Nanobody edits at a helical site on acyl carrier protein

Acyl carrier protein presents a surface in which exposed hydrophobic side chains lie among many aspartates and glutamates. A binder has to cover the nonpolar patches without stripping water from charged groups that it cannot pair. Every structure here is a model, so each effect on binding should be read as a prediction.

Target sequence: MNEQEIFEKVQTIISEQLGVDKSQVTKDANFANDLGADSLDTVELVMAIEEAFNIEIPDDAAEQISNLQQAVDFISQKVAA

Starting nanobody: QVQLVESGGGLVQAGGSLRLSCTASGRTISDYDVAWFRQAPGKERDRVSAIRARGGRTWYHDSVKGRFTISRDNAKNTVYLQMNSLKPEDTAVYYCAAVLASPSGGGLGKPYWGQGTQVTVSS

Predicted structure:
Amino acid sequence: MNEQEIFEKVQTIISEQLGVDKSQVTKDANFANDLGADSLDTVELVMAIEEAFNIEIPDDAAEQISNLQQAVDFISQKVAA
Amino acid sequence: QVQLVESGGGLVQAGGSLRLSCTASGRTISDYDVAWFRQAPGKERDRVSAIRARGGRTWYHDSVKGRFTISRDNAKNTVYLQMNSLKPEDTAVYYCAAVLASPSGGGLGKPYWGQGTQVTVSS
Repeated sequence: MNEQEIFEKVQTIISEQLGVDKSQVTKDANFANDLGADSLDTVELVMAIEEAFNIEIPDDAAEQISNLQQAVDFISQKVAA
Repeated sequence: QVQLVESGGGLVQAGGSLRLSCTASGRTISDYDVAWFRQAPGKERDRVSAIRARGGRTWYHDSVKGRFTISRDNAKNTVYLQMNSLKPEDTAVYYCAAVLASPSGGGLGKPYWGQGTQVTVSS
């Protein structure tokens, strides 16, 4: 699984879960500040990511993931293991 | 950290009422935003109602406004969902979820989920 495939899959998930155009989901766009996610939106986003990649995101990792690129970086490390 | 147990589900006739409970252990529920979600067979999970840790603000999905009431009892470490005027389309597994109220961190909140409680509304 390469990073480009992960990036596109996560970008689609974020777009669908937050109800924003993919063009707004840039690699550095902050979920809360730029895309309007609240704490409960992030619950749905975590669930969608964990299901899509069959992974678990620990509390401390989740707190560090605030944009698309950070999610891609975490997922890349998890699925490569 | 926090563990959640739902209760209060069951079978009820249309027009009836149920009160769901979401009781926390391990941590105080007062630090968490709490939401009820529901998932019917073949459907995506939908957020039904939420209550914030700060200020106690509530939110309701349009399909349940005026029928459901969410409340918090921090002394009992419990969040309730009072469901009135139930309809067959309310049939689903209901889950409570808790996430630390972190208004400005920008990161993903890890949800803590209960096991779910079945609500079935017959006509």

Residues are numbered sequentially along each chain, not by an antibody scheme. In the starting model, the binder's CDR3 loop lies against the target around Thr42, Val43 and Ala62, CDR1 and CDR2 meet target Asp38 to Leu40, and framework residues cover target Glu44 and Met47. All edits are to the binder. Each design is made from the best design so far and compared with it, and edits are carried forward only where stated.

1. Leu108→Val shortens a CDR3 residue that nestles among target Phe31, Thr42, Leu45, Val46, Ala62 and Ile65, and forms backbone hydrogen bonds with the last two. Predicted affinity decreases. The model no longer places the binder reliably, perhaps because valine is too short to fill this hydrophobic pocket.

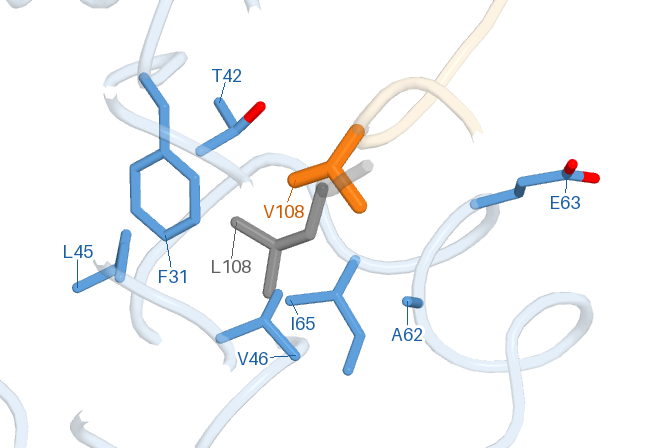
Leu108→Val near target Phe31, Leu45, Val46 and Ile65, with the old side chain gray, the new one orange and target residues blue. These views use one predicted model apiece and draw its polar contacts as dashes; the text counts only contacts that most of the models share.

2. Asp33→Gln/Gly109→Glu changes a CDR1 residue that hydrogen-bonds to target Ser39 and rests on Leu40, and a CDR3 glycine whose backbone bonds to target Thr42. The pair gives a predicted loss, with no dependable binding geometry. Glutamate may be unwelcome on this acidic surface, but either edit could be responsible.

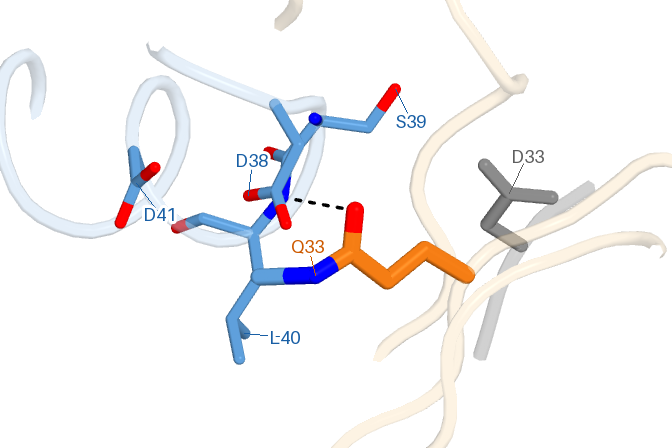
Asp33→Gln beside target Asp38, Ser39, Leu40 and Asp41.

3. Ala50→Val/Lys110→Asn enlarges a CDR2 residue that grazes target Leu40 and replaces a CDR3 lysine lying against target Asp59. The design is disfavored by the calculation, and its placement is uncertain. Removing a positive charge near target carboxylates is a plausible cost, although the valine may also contribute.

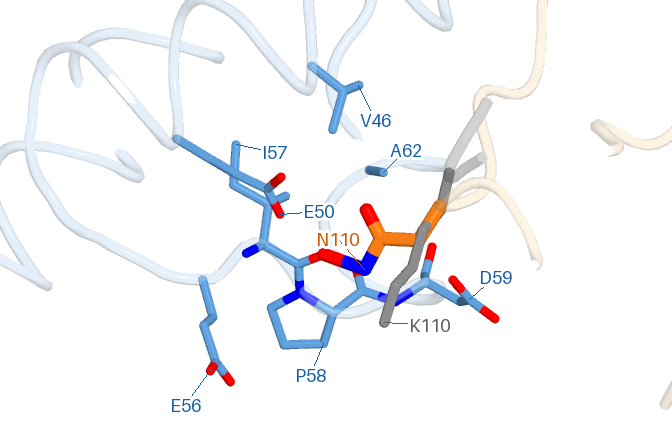
Lys110→Asn near target Glu50, Glu56, Ile57 and Asp59.

4. Gly107→Asp/Leu108→Phe alters the pocket leucine and the preceding glycine, which lightly brushes target Thr42, Ala62, Glu63, Ile65 and Ser66. This design comes out behind in the prediction. No trustworthy complex emerges. Aspartate might repel target Glu63, or phenylalanine might overfill the pocket.

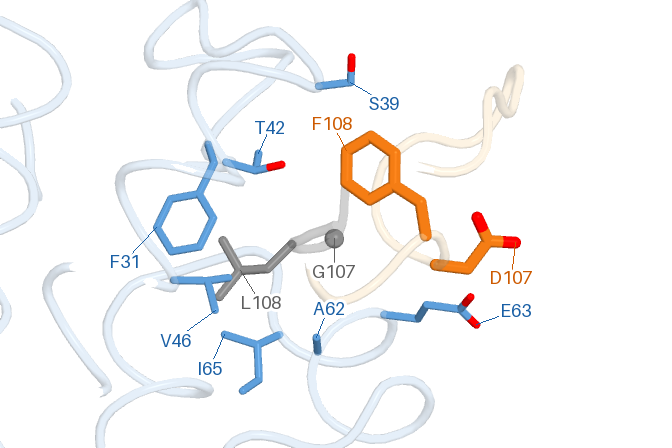
Gly107→Asp/Leu108→Phe, laid onto the earlier design's pose, with target Phe31, Thr42, Val46, Glu63 and Ile65.

5. Arg52→Tyr replaces a CDR2 residue that forms a salt bridge with target Asp38. The edit is predicted to boost binding and is carried forward. Tyrosine hydrogen-bonds to Asp38 and lies against both Asp38 and Leu40 of the target. Elsewhere, binder Val99 reaches target Leu40 and the backbone of binder Gly105 bonds to target Asn30. The ring probably helps by covering exposed leucine while its hydroxyl still satisfies the carboxylate.

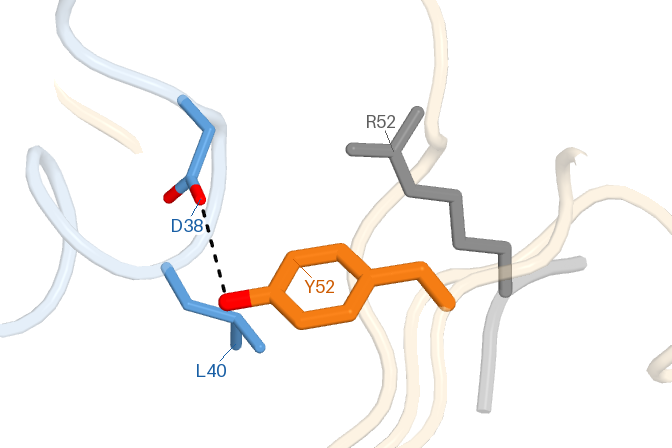
Arg52→Tyr beside target Asp38 and Leu40.

6. Gly107→Ile puts a branched hydrophobic side chain on the glycine that skims target Glu63 and its neighbors. The result is a predicted loss, and the binder's position becomes uncertain. Branching next to the backbone may strain the loop, and isoleucine offers nothing to the nearby carboxylate.

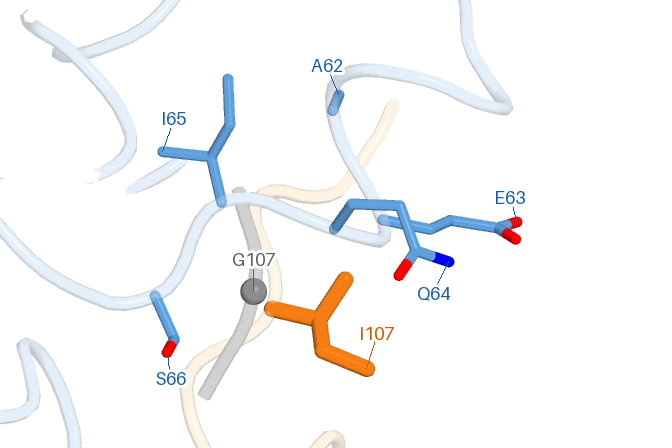
Gly107→Ile beside the target segment from Ala62 to Ser66.

7. Asp33→Tyr places an aromatic ring at the CDR1 position that bonds to target Ser39 and touches Leu40. Predicted affinity decreases sharply. Without a reliable model of the complex the cause is unclear, but the space beside Ser39 may suit only a short side chain, which would also fit the glutamine of design 2.

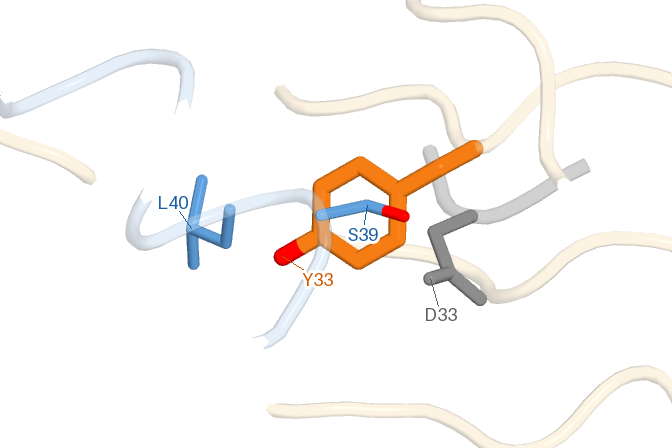
Asp33→Tyr beside target Ser39 and Leu40.

8. Gly107→Lys gives a long, charged side chain to the glycine in light contact with target Thr42 and Glu63. The edit is favored by the calculation and joins Tyr52 in the best design so far. Lysine lies along target Glu63 and its backbone bonds to target Thr42, while binder Arg47 gains contact with target Leu40. Unlike aspartate or isoleucine, lysine is both flexible and positive, which likely suits this acidic edge even though no salt bridge appears.

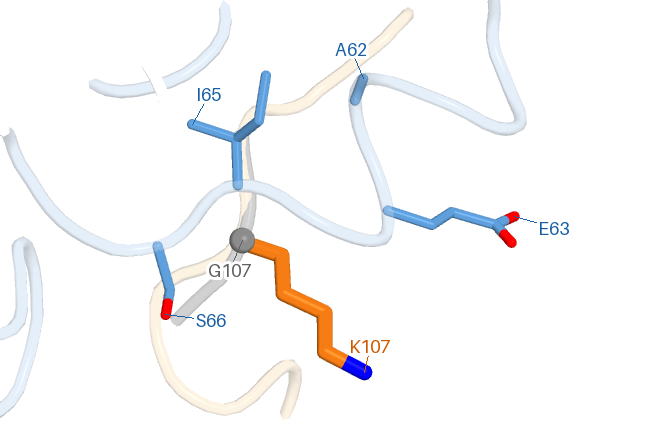
Gly107→Lys near target Ala62, Glu63, Ile65 and Ser66.

9. Tyr52→Phe/Gly105→Val removes the hydroxyl that bonds to target Asp38 and adds bulk to a CDR3 glycine whose backbone bonds to target Asn30. A large predicted loss follows. Phenylalanine still covers target Asp38 and Leu40 but cannot make the hydrogen bond, whereas valine keeps the bond to Asn30. An unsatisfied carboxylate is a likely cost, though valine could also strain the loop.

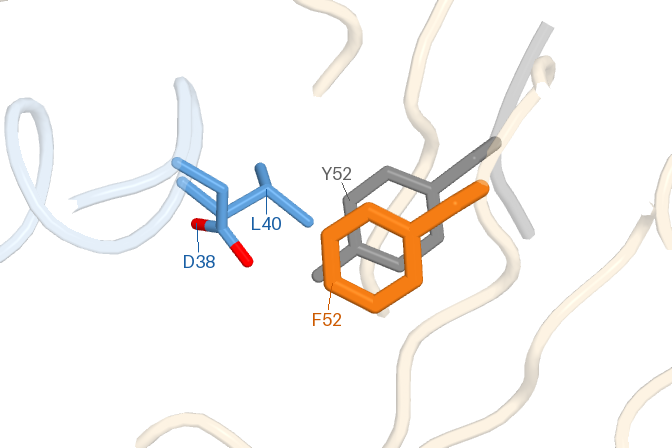
Tyr52→Phe beside target Asp38 and Leu40.

10. Ala50→Val/Gly105→Asn enlarges the alanine at the edge of target Leu40 and the glycine bonded to target Asn30. The pair is predicted to diminish binding. Valine makes fuller contact with Leu40, but asparagine loses the backbone bond and only grazes target Asn30 and Ser66. The added hydrophobic contact may not repay that loss, or may itself crowd the interface.

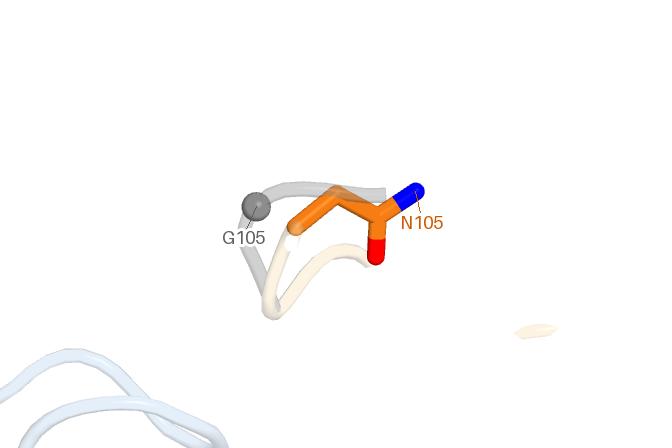
Gly105→Asn, with no target residue close enough to be drawn.

11. Pro111→Tyr replaces a compact CDR3 residue resting on target Val43. The design comes out far behind in the prediction. Tyrosine spreads across target Leu40, Val43 and Met47, and binder Leu108 regains contact with target Thr42. However, binder Ala35 and Val99 lose target Leu40, and binder Arg47 loses its salt bridge to target Asp41. The ring appears to win its contacts by displacing those of its neighbors.

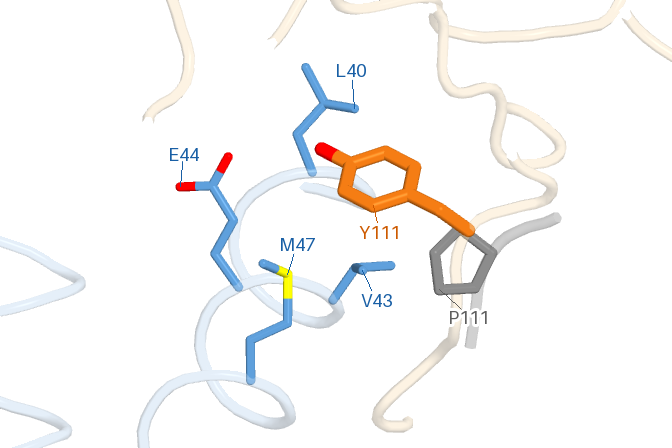
Pro111→Tyr near target Leu40, Val43, Glu44 and Met47.

12. Leu108→Gly removes the side chain that sits among target Phe31, Leu45, Val46, Ala62 and Ile65. Predicted affinity decreases steeply, and the model finds no convincing arrangement. An empty pocket and a looser backbone are the likely causes. Together with the valine result, this points to Leu108 as an anchor.

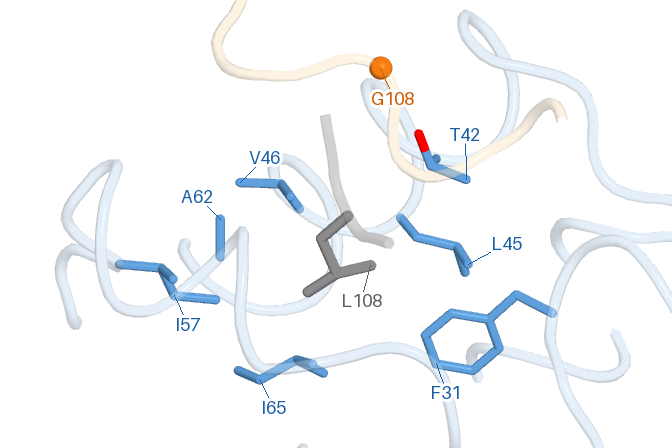
Leu108→Gly, laid onto the earlier design's pose, with target Phe31, Leu45, Val46, Ile57 and Ile65.

13. Ala50→Gly/Tyr52→His shrinks the alanine that grazes target Leu40 and the tyrosine that spans target Asp38 and Leu40. The calculation strongly disfavors the pair. Histidine keeps the hydrogen bond to Asp38 but no longer covers Leu40, and glycine stays in marginal contact. The hydrogen bond alone may be insufficient, although glycine could also loosen the binder's strand.

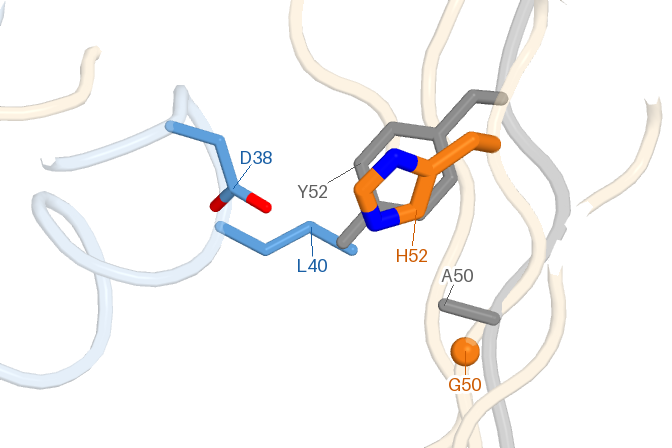
Ala50→Gly/Tyr52→His beside target Asp38 and Leu40.

14. Pro111→His puts a polar ring in place of the proline on target Val43. This is predicted to diminish binding greatly. Histidine bonds to target Thr42 and touches Val43 and Val46, while binder Leu108 and Trp113 add contacts and binder Glu44 moves away from the like charge of target Glu51. Yet binder Lys107 and Gly109 both lose their backbone bonds to Thr42. As with tyrosine, a ring here seems to disrupt surrounding interactions.

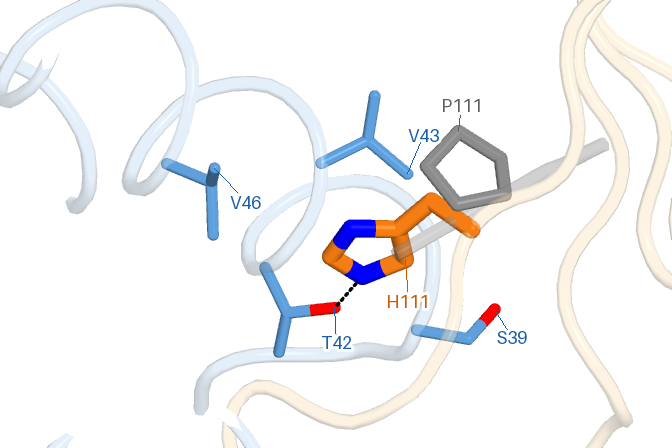
Pro111→His near target Ser39, Thr42, Val43 and Val46.

15. Gly109→Lys/Pro111→Gly changes the glycine whose backbone bonds to target Thr42 and the proline on target Val43. The design comes out ahead in the prediction, and both edits are kept. Lysine only skims target Thr42, Val43 and Val46, and glycine hardly reaches Val43. Binder Leu108, Lys110 and Trp113 gain contact with target Thr42, Pro58 and Val43, respectively. Binder Lys107 and position 109 lose their bonds to Thr42, Asp33 loses its bond to target Ser39, and Tyr52 lies less closely on target Asp38. These contacts do not explain the gain, which may reflect added positive charge or a freer loop.

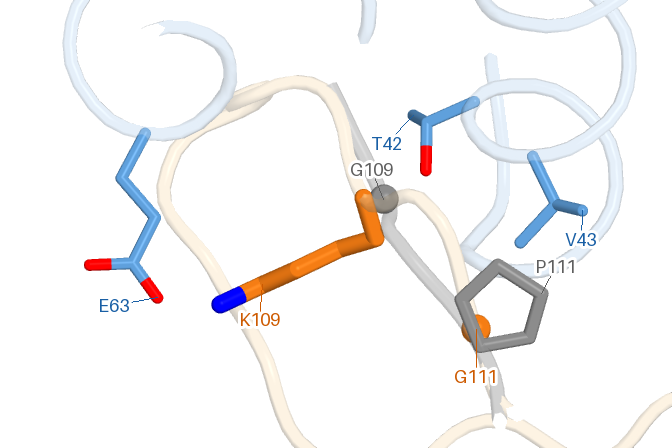
Gly109→Lys/Pro111→Gly near target Thr42, Val43 and Glu63.

16. Gly106→Pro/Lys107→Phe replaces a CDR3 glycine that lightly touches target Asn30 to Ala32, Thr42, Ile65 and Ser66, and the lysine on target Glu63. The outcome is a large predicted loss. Proline meets target Asn30 and Ser66, and phenylalanine lies along target Glu63 to Ser66. Binder Asp33 and Lys109 bond to target Ser39 and Thr42, but binder Gly105 loses its bond to Asn30. A stiffer loop or the missing charge may outweigh the wider contact.

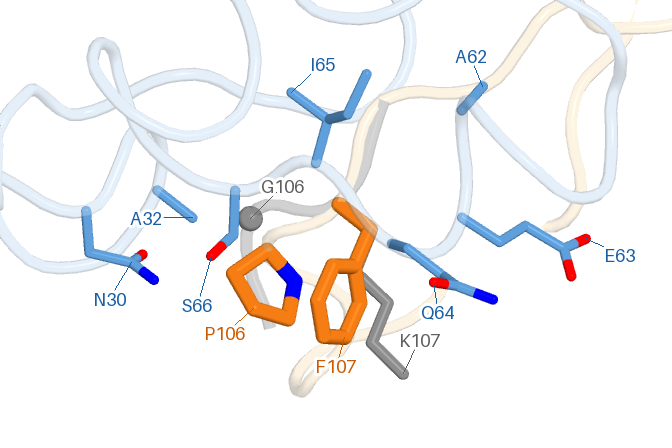
Gly106→Pro/Lys107→Phe near target Asn30, Ala32, Glu63 and Ser66.

17. Ala35→Leu/Tyr52→Phe enlarges a CDR1 residue on target Leu40 and removes the hydroxyl bonded to target Asp38. Predicted affinity decreases markedly. Both new side chains touch Leu40, and leucine also reaches target Glu44. Binder Arg45 and Tyr112 gain polar contacts with target Glu51 and Asp59, but binder Val99 leaves Leu40 and binder Lys110 lets go of target Ile57 and Pro58. The lost hydroxyl is shared with design 9, though crowding by leucine could also matter.

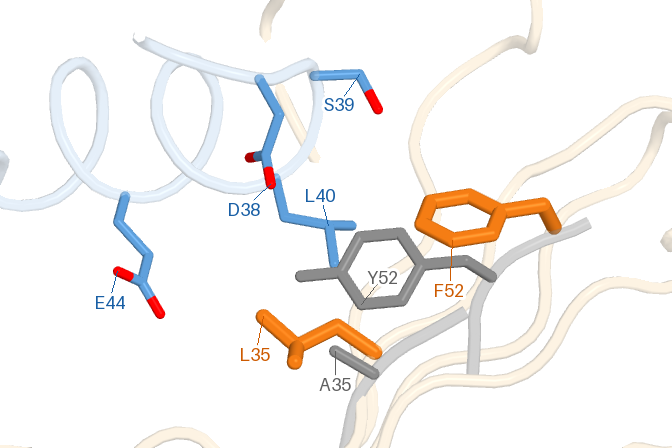
Ala35→Leu/Tyr52→Phe near target Asp38, Ser39, Leu40 and Glu44.

18. Gly105→Arg/Lys110→Gly edits the glycine bonded to target Asn30 and a lysine that now forms salt bridges with target Glu50 and Glu56, bonds to the Ile57 backbone and rests on Pro58 and Asp59. The pair is disfavored by the calculation. Arginine keeps the backbone bond and binder Asp33 regains its bond to target Ser39, but glycine only brushes target Val43 and Asp59. Net charge is unchanged, suggesting that where the charge sits matters, although neither edit is tested alone.

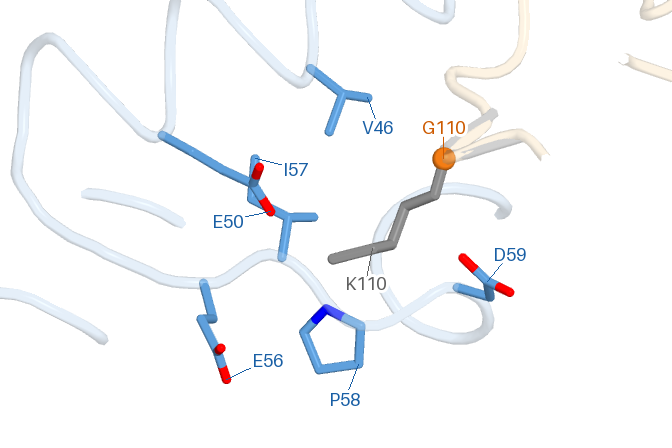
Lys110→Gly near target Glu50, Glu56, Ile57, Pro58 and Asp59.

19. Arg57→Thr/Gly111→Ala changes a CDR2 arginine in faint contact with target Asp38 and the glycine just reaching target Val43. The design gives a predicted gain, and both edits are retained. Threonine has no consistent target contact, while alanine settles on Val43. Binder Asp33 bonds to target Ser39 and the backbone of binder Lys109 to target Thr42, although binder Lys110 leaves target Pro58 and Trp113 leaves Val43. A methyl group may fill the space without the disruption caused by tyrosine or histidine, but threonine could share the credit.

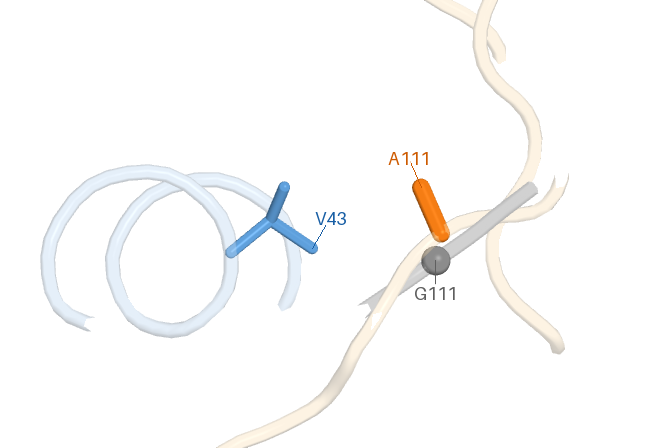
Gly111→Ala beside target Val43.

Design 19 is the best overall and carries Arg52→Tyr/Arg57→Thr/Gly107→Lys/Gly109→Lys/Pro111→Ala. It comes out far ahead of the starting nanobody in the prediction, and its interface is modeled with confidence.

Final sequence: QVQLVESGGGLVQAGGSLRLSCTASGRTISDYDVAWFRQAPGKERDRVSAIYARGGTTWYHDSVKGRFTISRDNAKNTVYLQMNSLKPEDTAVYYCAAVLASPSGGKLKKAYWGQGTQVTVSS

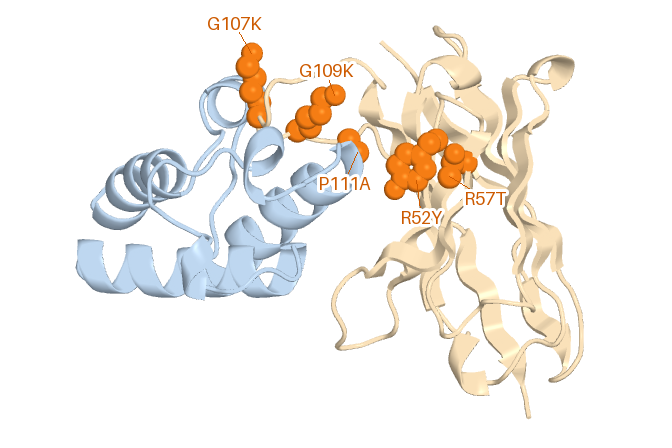
The final complex, with the target pale blue, the binder pale orange and side chains that differ from the start shown as orange spheres.

The predictions favor a hydrophobic anchor with positive charge around it. Binder Leu108 fills the pocket lined by target Phe31, Leu45, Val46 and Ile65, and backbone bonds to target Asn30, Thr42, Ala62 and Ile65 hold the loop. Binder Lys107 lies on target Glu63, and Lys110 pairs with target Glu50 and Glu56. Lys109 is also favored, though only as part of a double edit.

Around target Asp38 to Leu40, the calculations prefer tyrosine at binder position 52, which supplies both a hydrogen bond and hydrophobic cover, and a short polar residue such as aspartate at 33. Binder position 111 suits a small side chain against target Val43. The unedited framework completes the modeled interface, with binder Phe37, Arg45 and Trp113 on target Met47, and Arg47 paired with target Asp41 and Glu44.

The clearest things to avoid, as predicted from single edits, are shrinking Leu108, isoleucine at 107, tyrosine at 33, and tyrosine or histidine at 111. Double edits also argue, less directly, against adding acidic residues to CDR3, removing Lys110 or the Tyr52 hydroxyl, and replacing Gly105 or Gly106. Added bulk tends to be disfavored where it displaces existing interactions, even when the new side chain touches more of the target.